Scientist: How does a small helical binder cover exposed hydrophobic side chains while accommodating the charges beside them? That is the problem at this site on an archaemetzincin family Zn-dependent metalloprotease from Methanomicrobiales.

The target sequence, possibly a single domain, is: MGIVIYWDYRSVDGIQLPVQRIISAVLGFPVELILGDHFPLEGYHRIRRQYDGGRIISRISLFKRLHGIQDHFLLVIPDDIYADSSDFVFGLARDSIGSAVVSTARLENEYYGLPGDIHLIIERTAKEGAHELGHLLGLEHCSVPECIMYRPESLSELDRKERYFCPECRLQLPPIR

The starting minibinder is: NEEEEDERNDKEASELMKIMMKMLRDGGVDEDEMERLLDRLLRVLMRLFGVKEVPTPEEMKQLRKNIREYLEDQVAAEQ

Here is the predicted structure of the unmutated complex.
């Protein structure tokens, strides 16, 4: 079973390959990159100006079925997302259907009125992508703040994470064959 | 425009899936009707996802099977 990142064309440009390379290095096995067209999302909430992450994941599952994709699938989009009772999330995963989404909306400095920083957006997107893919590979949240599997509640907590799984989480990952 | 077309396709896909899932929940599926609905749904999904190549009859048969299994999985998940 492989891993695919579908990079929606509208998402941050110029960082696709660095993000893919970091995620592959962090996971310890290859990750395929698809430079995709505008992904037809579902679940827009007009008042929140956000998409429902759960409904996006359901749409991903349908997309995978139509195209015969069995790989773990991470969608990267620029649209802001939420899950259930949260104000927002950076990403969401549903391991039972091998599908996850990451939003770059709140990972970009520009969202906060700050000058863009290509190194930060690469780091943030790669760490959040690896986090969601860790869920698809069977990991749960971790209490070690520097671990990829720590659940960040803020951008500053995401920025504190390192580019690694802690030893305990690392041992739970499937070996590359 | 493209956004309006996507909204129409999304609504049609949602309604078709709702009908087919109800048929699957109720049992006693009319297989001819299910196949007609699957064909309609597949045409809508292909427009929605920008699938440009016309499937062969053999590929269409596999796509119908794939999407039916997806719907069956959704019904099972409702428990």
């Amino acid at each position: 079973m492989g891993i695919v990142i579908y990079w929606d064309y509208r998402s941050v440009d110029g960082i696709q390959l660095p993000v893919q390379r970091i995620i592959s290095a962090v996971l310890g096995f290859p990750v395929e990159l698809i430079l995709g067209d505008h992904f037809p999302l579902e679940g827009y909430h007009r008042i929140r100006r956000q998409y429902d992450g759960g409904r996006i994941i359901s749409r991903i599952s349908l997309f995978k079925r139509l195209h015969g994709i069995q790989d773990h699938f991470l969608l990267v989009i620029p649209d802001d997302i939420y899950a259930d009772s949260s104000d927002f999330v950076f990403g969401l995963a549903r391991d039972s259907i091998g599908s996850a989404v990451v939003s770059t909306a709140r990972l970009e400095n520009e969202y906060y009125g700050l000058p863009g920083d290509i190194h930060l957006i690469i780091e943030r997107t790669a760490k959040e992508g690896a986090h969601e893919l860790g869920h698809l590979l069977g990991l749960e949240h971790c209490s070690v703040p520097e671990c990829i599997m720590y659940r960040p509640e803020s951008l500053s907590e995401l920025d504190r994470k390192e580019r690694y799984f802690c030893p305990e989480c690392r041992l739970q990952l499937p070996p590359i064959r | 425009n493209e956004e309006e077309e996507d909204e129409r396709n999304d609504k049609e896909a949602s309604e078709l899936m709702k009908i087919m899932m109800k048929m699957l929940r109720d049992g006693g599926v009319d297989e001819d009707e299910m196949e007609r609905l699957l064909d309609r749904l597949l045409r809508v999904l292909m427009r929605l996802f920008g699938v440009k190549e016309v499937p062969t009859p053999e590929e269409m048969k596999q796509l119908r099977k794939n999407i039916r299994e997806y719907l069956e999985d959704q019904v099972a998940a409702e428990q």

Colleague: Every structure and outcome here is computed, and none reflects a measured affinity. At the start, binder helices 2 and 3 cover target Pro40, Leu62, Phe63 and Leu66, while acidic residues on helices 1 and 3 pair with target Arg59 and Arg65. Each variant alters the best binder so far, the incumbent, and is compared with it.

Scientist: Binder Asp6, on helix 1, has no steady contact, and Leu42, on helix 2, grazes target Leu66. Estimate whether Asp6Arg+Leu42Val improves, impairs or maintains binding.

Colleague: It likely improves binding, and becomes the incumbent. Arg6 lies against target His38, Val42 still grazes target Leu66, and binder Leu45 now reaches that leucine. Arginine's length may help, though neither substitution is isolated.

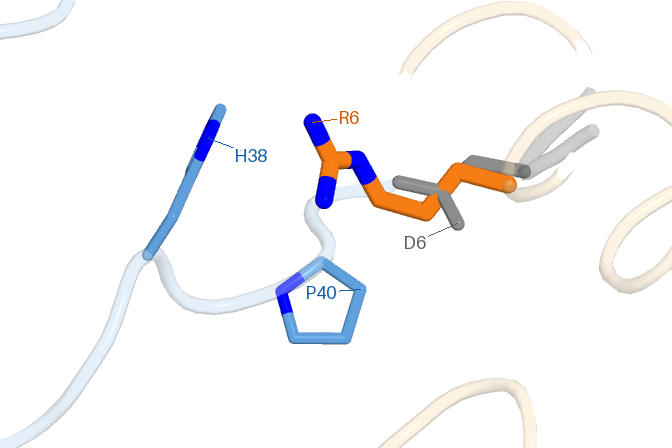
Asp6Arg near target His38 and Pro40, with the old side chain gray, the new one orange and target residues blue. Only one of the repeated predictions is pictured each time, with dashes for its possible hydrogen bonds; the description keeps to bonds found in a majority of the models.

Scientist: Binder Asn9, on helix 1, has no steady partner, while Leu63, on helix 3, touches target Leu66. Does Asn9Asp+Leu63Arg reduce affinity?

Colleague: No, predicted affinity rises greatly, and both substitutions join the incumbent. Asp9 has no steady partner either, Arg63 keeps target Leu66, and binder Phe49 gains target Phe39. These modest changes don't explain so large a gain.

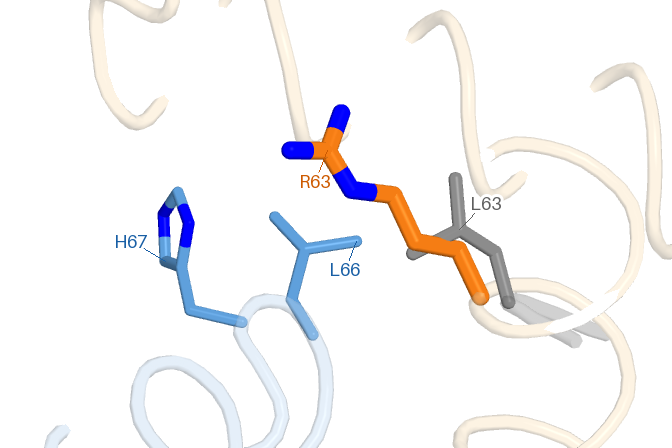
Leu63Arg near target Leu66 and His67.

Scientist: Binder Arg63 rests on target Leu66, and nearby binder Asn66 hydrogen-bonds to the backbone of target Arg65. With Arg63Leu+Asn66Tyr, is the binder less sticky?

Colleague: Yes, far less, by prediction. Leu63 touches target Arg65 and Leu66, and Tyr66 touches target Leu62 and Arg65, but binder Met17 and Leu45 lose target Leu62. The new contacts may not repay the lost packing and hydrogen bond.

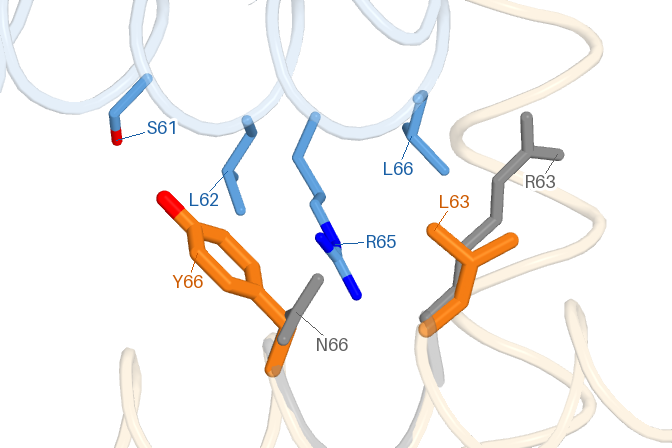
Arg63Leu+Asn66Tyr near target Ser61, Leu62, Arg65 and Leu66, with the old binder laid onto the new pose.

Scientist: On helix 1, Arg6 meets target His38 and Met17 meets target Leu62. What's Arg6Tyr+Met17Glu likely to do to binding?

Colleague: Likely diminish it greatly. Tyr6 lies on target Pro40 and hydrogen-bonds to the target's Leu41 backbone, but Glu17 only skims target Leu62. A carboxylate is probably a poor replacement for methionine beside leucine.

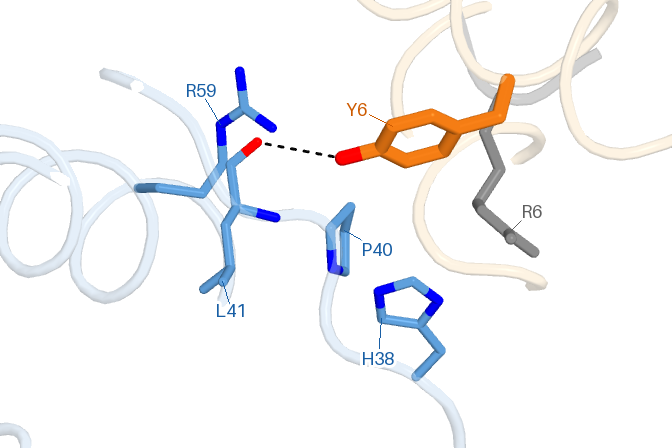
Arg6Tyr near target His38, Pro40, Leu41 and Arg59.

Scientist: Binder Phe49, on helix 2, nestles among target Phe39, Pro40, Arg59, Leu62, Phe63 and Leu66, the last shared with binder Arg63. Would Phe49Met+Arg63Ala improve, impair or maintain binding?

Colleague: Likely impair it severely. Met49 keeps only target Leu62, Phe63 and Leu66, and Ala63 scarcely reaches that last residue. Methionine presumably cannot span the target's loop and helix as the ring does, though shortening position 63 may also cost.

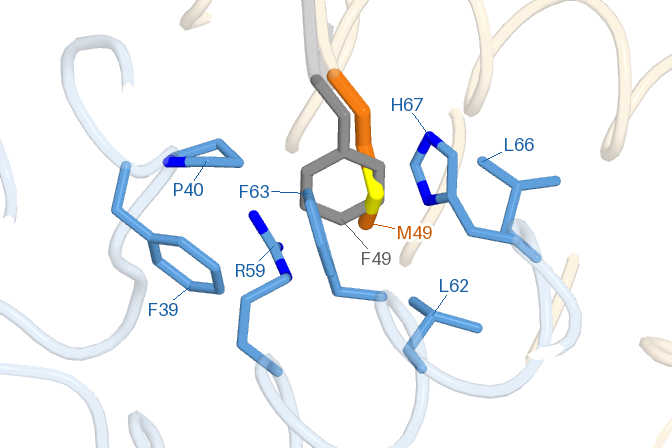
Phe49Met near target Phe39, Pro40, Arg59, Leu62, Phe63, Leu66 and His67.

Scientist: On helix 2, Leu45 covers target Leu62 and Leu66, and Met46 brushes the latter. Does Leu45Met+Met46Trp lower affinity?

Colleague: Yes, predicted affinity falls sharply. No reliable bound arrangement emerges, so contacts cannot tell us why. Crowding by the bulky tryptophan is one possibility.

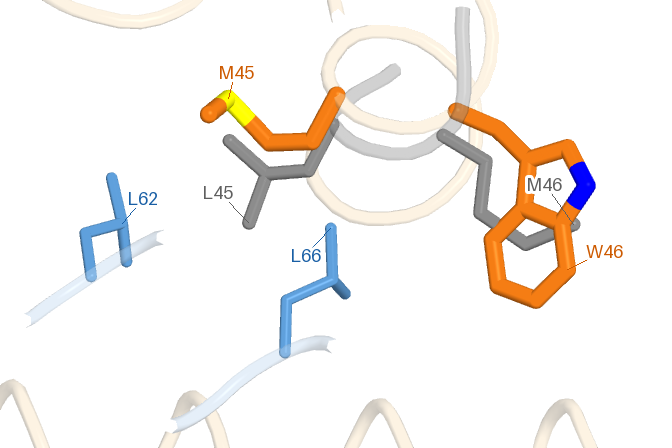
Leu45Met+Met46Trp near target Leu62 and Leu66.

Scientist: On helix 3, Asn66 bonds to the target's Arg65 backbone, and Tyr70 lies across target Ser61, Leu62 and Arg65. Does Asn66Tyr+Tyr70Asp make the binder less sticky?

Colleague: Yes, it is expected to be far less sticky, and its placement becomes uncertain. Giving up a backbone hydrogen bond and a broad ring contact together may be responsible.

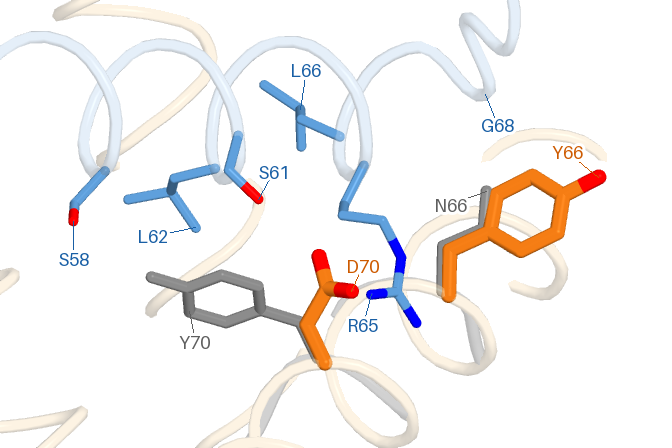
Asn66Tyr+Tyr70Asp, laid onto the earlier design's pose, near target Ser58, Ser61, Leu62, Arg65, Leu66 and Gly68.

Scientist: Binder Leu48, on helix 2, sits against target Pro40, and Glu69, on helix 3, grazes target Arg65. What should Leu48Lys+Glu69Pro do to binding?

Colleague: Likely weaken it greatly, leaving no trustworthy pose to inspect. Lysine brings charge to a nonpolar contact and proline tends to disrupt helices, so either could be at fault.

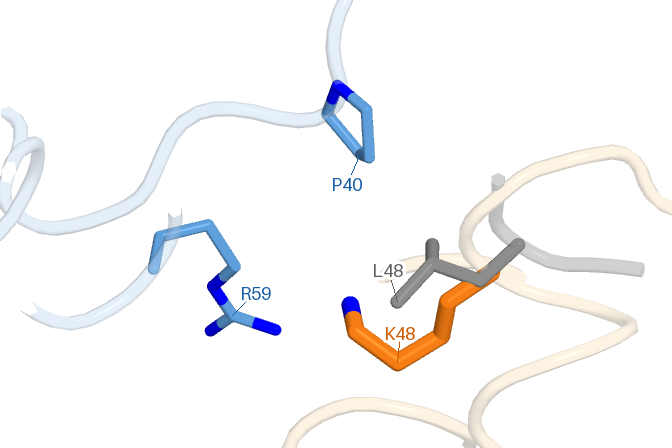
Leu48Lys near target Pro40 and Arg59.

Scientist: Binder Arg6 touches target His38, and Met46 just reaches target Leu66. Estimate whether Arg6Asp+Met46Glu helps, harms or preserves binding.

Colleague: It likely harms it. Asp6 has no steady contact, Glu46 remains marginal, and binder Phe49, Ile67 and Tyr70 each lose some packing. Aspartate may be too short to reach the target's loop.

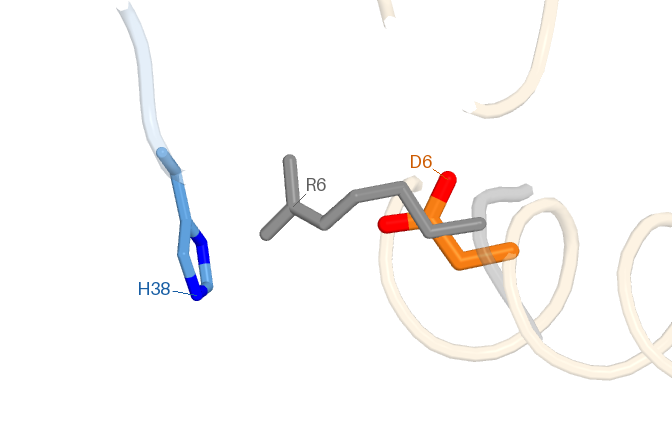
Arg6Asp near target His38.

Scientist: Binder Leu45 contacts target Leu62 and Leu66, while Tyr70 covers target Ser61, Leu62 and Arg65. Does Leu45Glu+Tyr70Leu reduce affinity?

Colleague: Yes, computed affinity drops steeply, with no dependable pose. Burying glutamate against leucines is probably costly, and leucine may not replace the tyrosine's flat face.

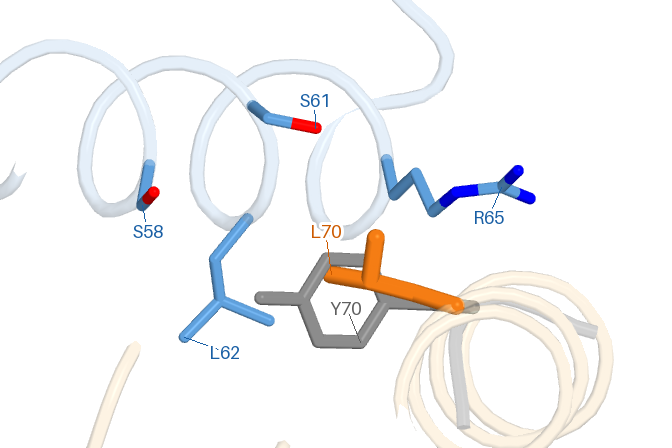
Tyr70Leu near target Ser58, Ser61, Leu62 and Arg65.

Scientist: Binder Arg6 meets target His38, and Phe49 bridges the target's loop and helix. With Arg6Asn+Phe49Tyr, does the binder lose stickiness?

Colleague: Yes, a great deal, in the prediction. Asn6 finds no steady partner. Tyr49 retains target Phe39, Pro40, Phe63 and Leu66 but loses Arg59 and Leu62. Its hydroxyl may fit poorly there, although the change at position 6 could contribute.

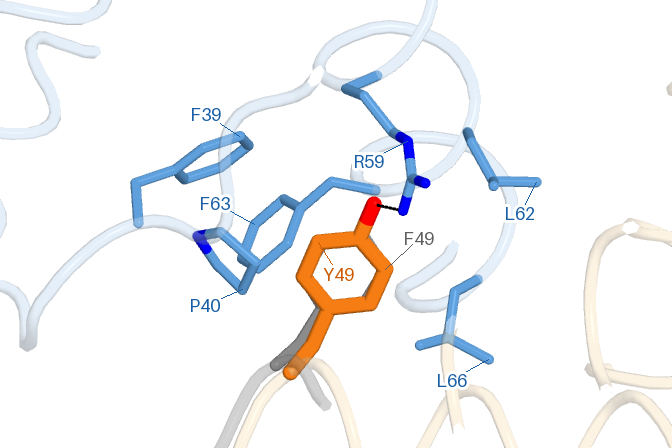
Phe49Tyr near target Phe39, Pro40, Arg59, Leu62, Phe63 and Leu66.

Scientist: Binder Met17 and Tyr70 share target Leu62, and the ring also covers target Ser61 and Arg65. What's Met17Leu+Tyr70Glu likely to do?

Colleague: Likely diminish binding greatly. Leu17 keeps target Leu62, whereas Glu70 leaves it, hydrogen-bonding to target Ser61 and forming a salt bridge with target Arg65. Helix 2 also loses packing, which suggests that added polar pairs don't compensate for lost hydrophobic cover.

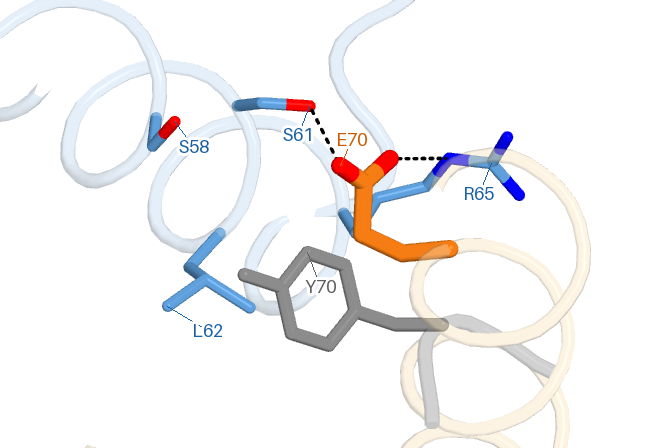
Tyr70Glu near target Ser58, Ser61, Leu62 and Arg65.

Scientist: On helix 1, Asp10 forms a salt bridge with target Arg59, and Met17 touches target Leu62. Is binding improved, impaired or maintained by Asp10Ser+Met17Asp?

Colleague: Likely much impaired. Ser10 hydrogen-bonds to target Arg59, and Asp17 makes no steady contact. Losing a charge pair and a nonpolar contact together plausibly accounts for it.

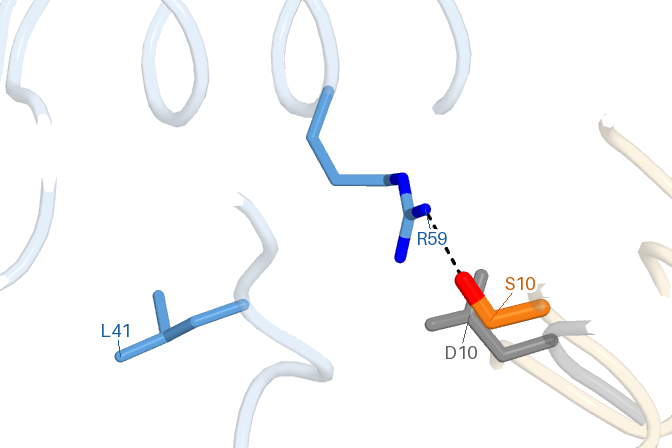
Asp10Ser near target Leu41 and Arg59.

Scientist: Binder Arg6 rests on target His38, and Ile67, on helix 3, on target Arg65 and Leu66. Does Arg6Asp+Ile67Phe cost affinity?

Colleague: Yes, the predicted loss is large. Asp6 only brushes target Pro40. Phe67 keeps the isoleucine's partners, but binder Leu45 loses target Leu62, and binder Asp10 sits near the like-charged target Glu42. The larger ring may shift the fit.

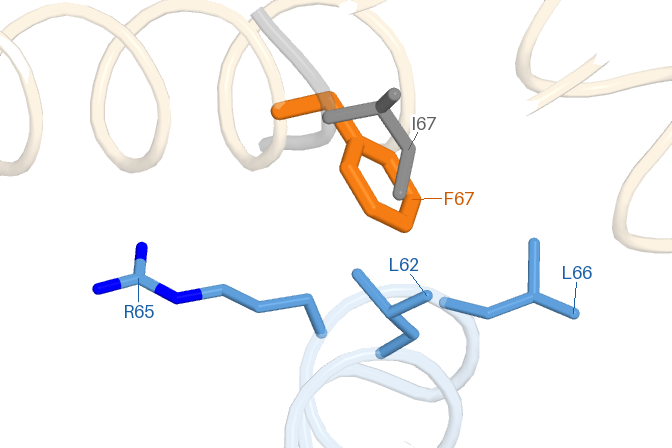
Ile67Phe near target Leu62, Arg65 and Leu66.

Scientist: Binder Leu45 lies on target Leu62 and Leu66, and Tyr70 on target Ser61, Leu62 and Arg65. Is the Leu45Ile+Tyr70Glu variant less sticky?

Colleague: Yes, far less, as modelled. Ile45 keeps both leucines, and Glu70 again bonds to target Ser61 and Arg65. Binder positions 49 and 70 both lose target Leu62, so poorer cover of that leucine is a plausible cause.

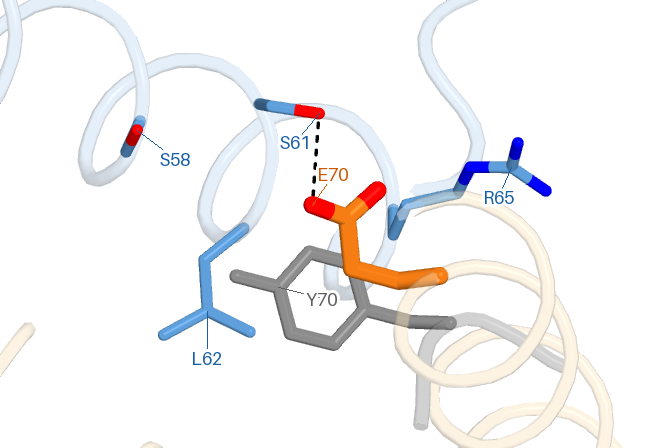
Tyr70Glu near target Ser58, Ser61, Leu62 and Arg65.

Scientist: Binder Arg63 and Ile67 share target Leu66, and the isoleucine also meets target Arg65. How is Arg63Val+Ile67Phe likely to affect binding?

Colleague: It likely weakens it greatly. Val63 hardly reaches target Leu66. Phe67 holds both partners, but binder Asn66 loses its hydrogen bond, and binder Leu45 and Tyr70 lose packing. Those packing losses accompany both Phe67 variants, hinting that the ring is too bulky.

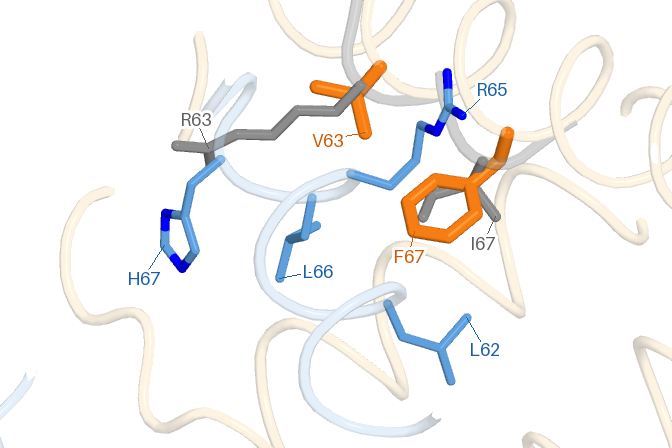
Arg63Val+Ile67Phe near target Leu62, Arg65, Leu66 and His67.

Scientist: Binder Asp10 pairs with target Arg59, and Ile67 touches target Arg65 and Leu66. Estimate whether Asp10Asn+Ile67Val improves, impairs or maintains binding.

Colleague: It likely impairs it. Asn10 hydrogen-bonds to target Arg59 and the target's Leu41 backbone, while Val67 merely grazes target Leu66. Neutral hydrogen bonds may not offset the missing charge and shorter reach.

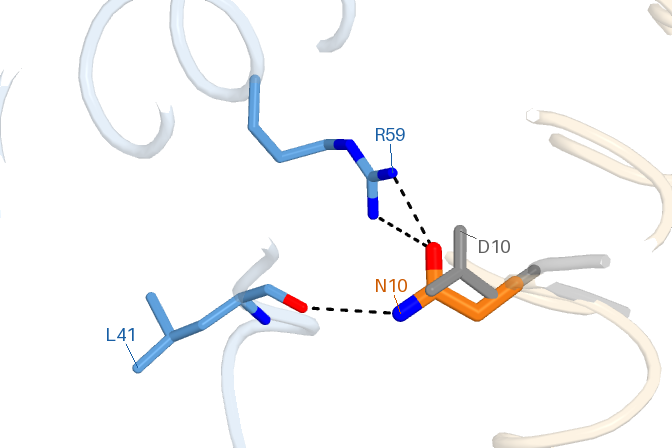
Asp10Asn near target Leu41 and Arg59.

Scientist: Binder Met21, on helix 1, has no steady contact, and Asn66 bonds to the target's Arg65 backbone. Does Met21Lys+Asn66Tyr reduce affinity?

Colleague: Yes, predicted affinity decreases. Lys21 also lacks a partner, Tyr66 trades the hydrogen bond for contact with target Gly68, and binder Phe49 loses target Phe39. That bond may matter, though Asn66Tyr never appears alone.

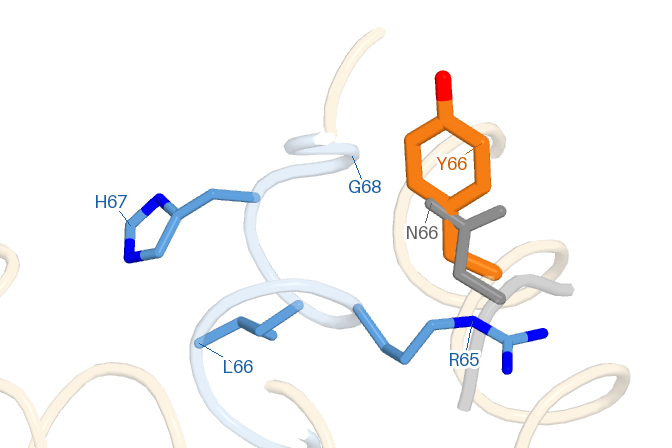
Asn66Tyr near target Arg65, Leu66, His67 and Gly68.

Scientist: Which design ranks highest overall?

Colleague: The one carrying Asp6Arg+Asn9Asp+Leu42Val+Leu63Arg. It is predicted to bind far better than the start, with a confidently modelled interface.

Its sequence is: NEEEERERDDKEASELMKIMMKMLRDGGVDEDEMERLLDRLVRVLMRLFGVKEVPTPEEMKQRRKNIREYLEDQVAAEQ

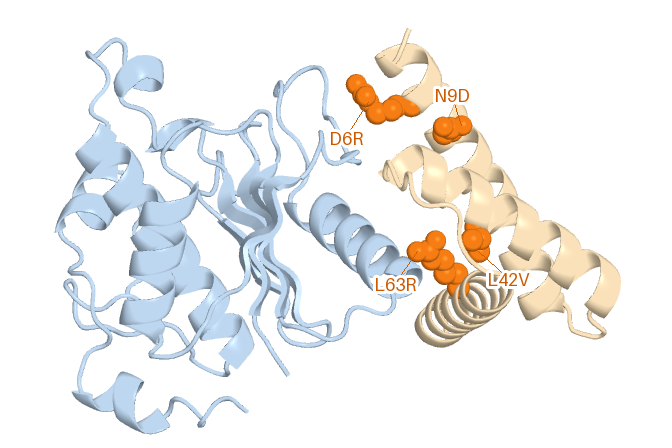
The final complex, with the target pale blue, the binder pale orange and side chains that differ from the start as orange spheres.

Scientist: So what does this target want from a binder?

Colleague: The predictions favor a close-fitting hydrophobic center with polar partners at its rim, although paired substitutions leave each position's share uncertain. Binder Phe49 spans the target's loop and helix, with Leu48 on target Pro40. Binder Met17, Leu45, Ile67 and aromatic Tyr70 together cover target Leu62 and Leu66.

At the rim, they favor long arginines at binder positions 6 and 63, against target His38 and Leu66. They also favor acidic Asp10 opposite target Arg59 and a small hydrogen-bonding Asn66 at the target's Arg65 backbone. Binder Asp73 pairs with that arginine's charge, but is never varied.

Avoid acids at binder positions 17, 45 and 70, even where they add a salt bridge. The predictions also caution against methionine or tyrosine at 49, a larger or smaller side chain at 67, tyrosine at 66, lysine at 48 and proline within helix 3.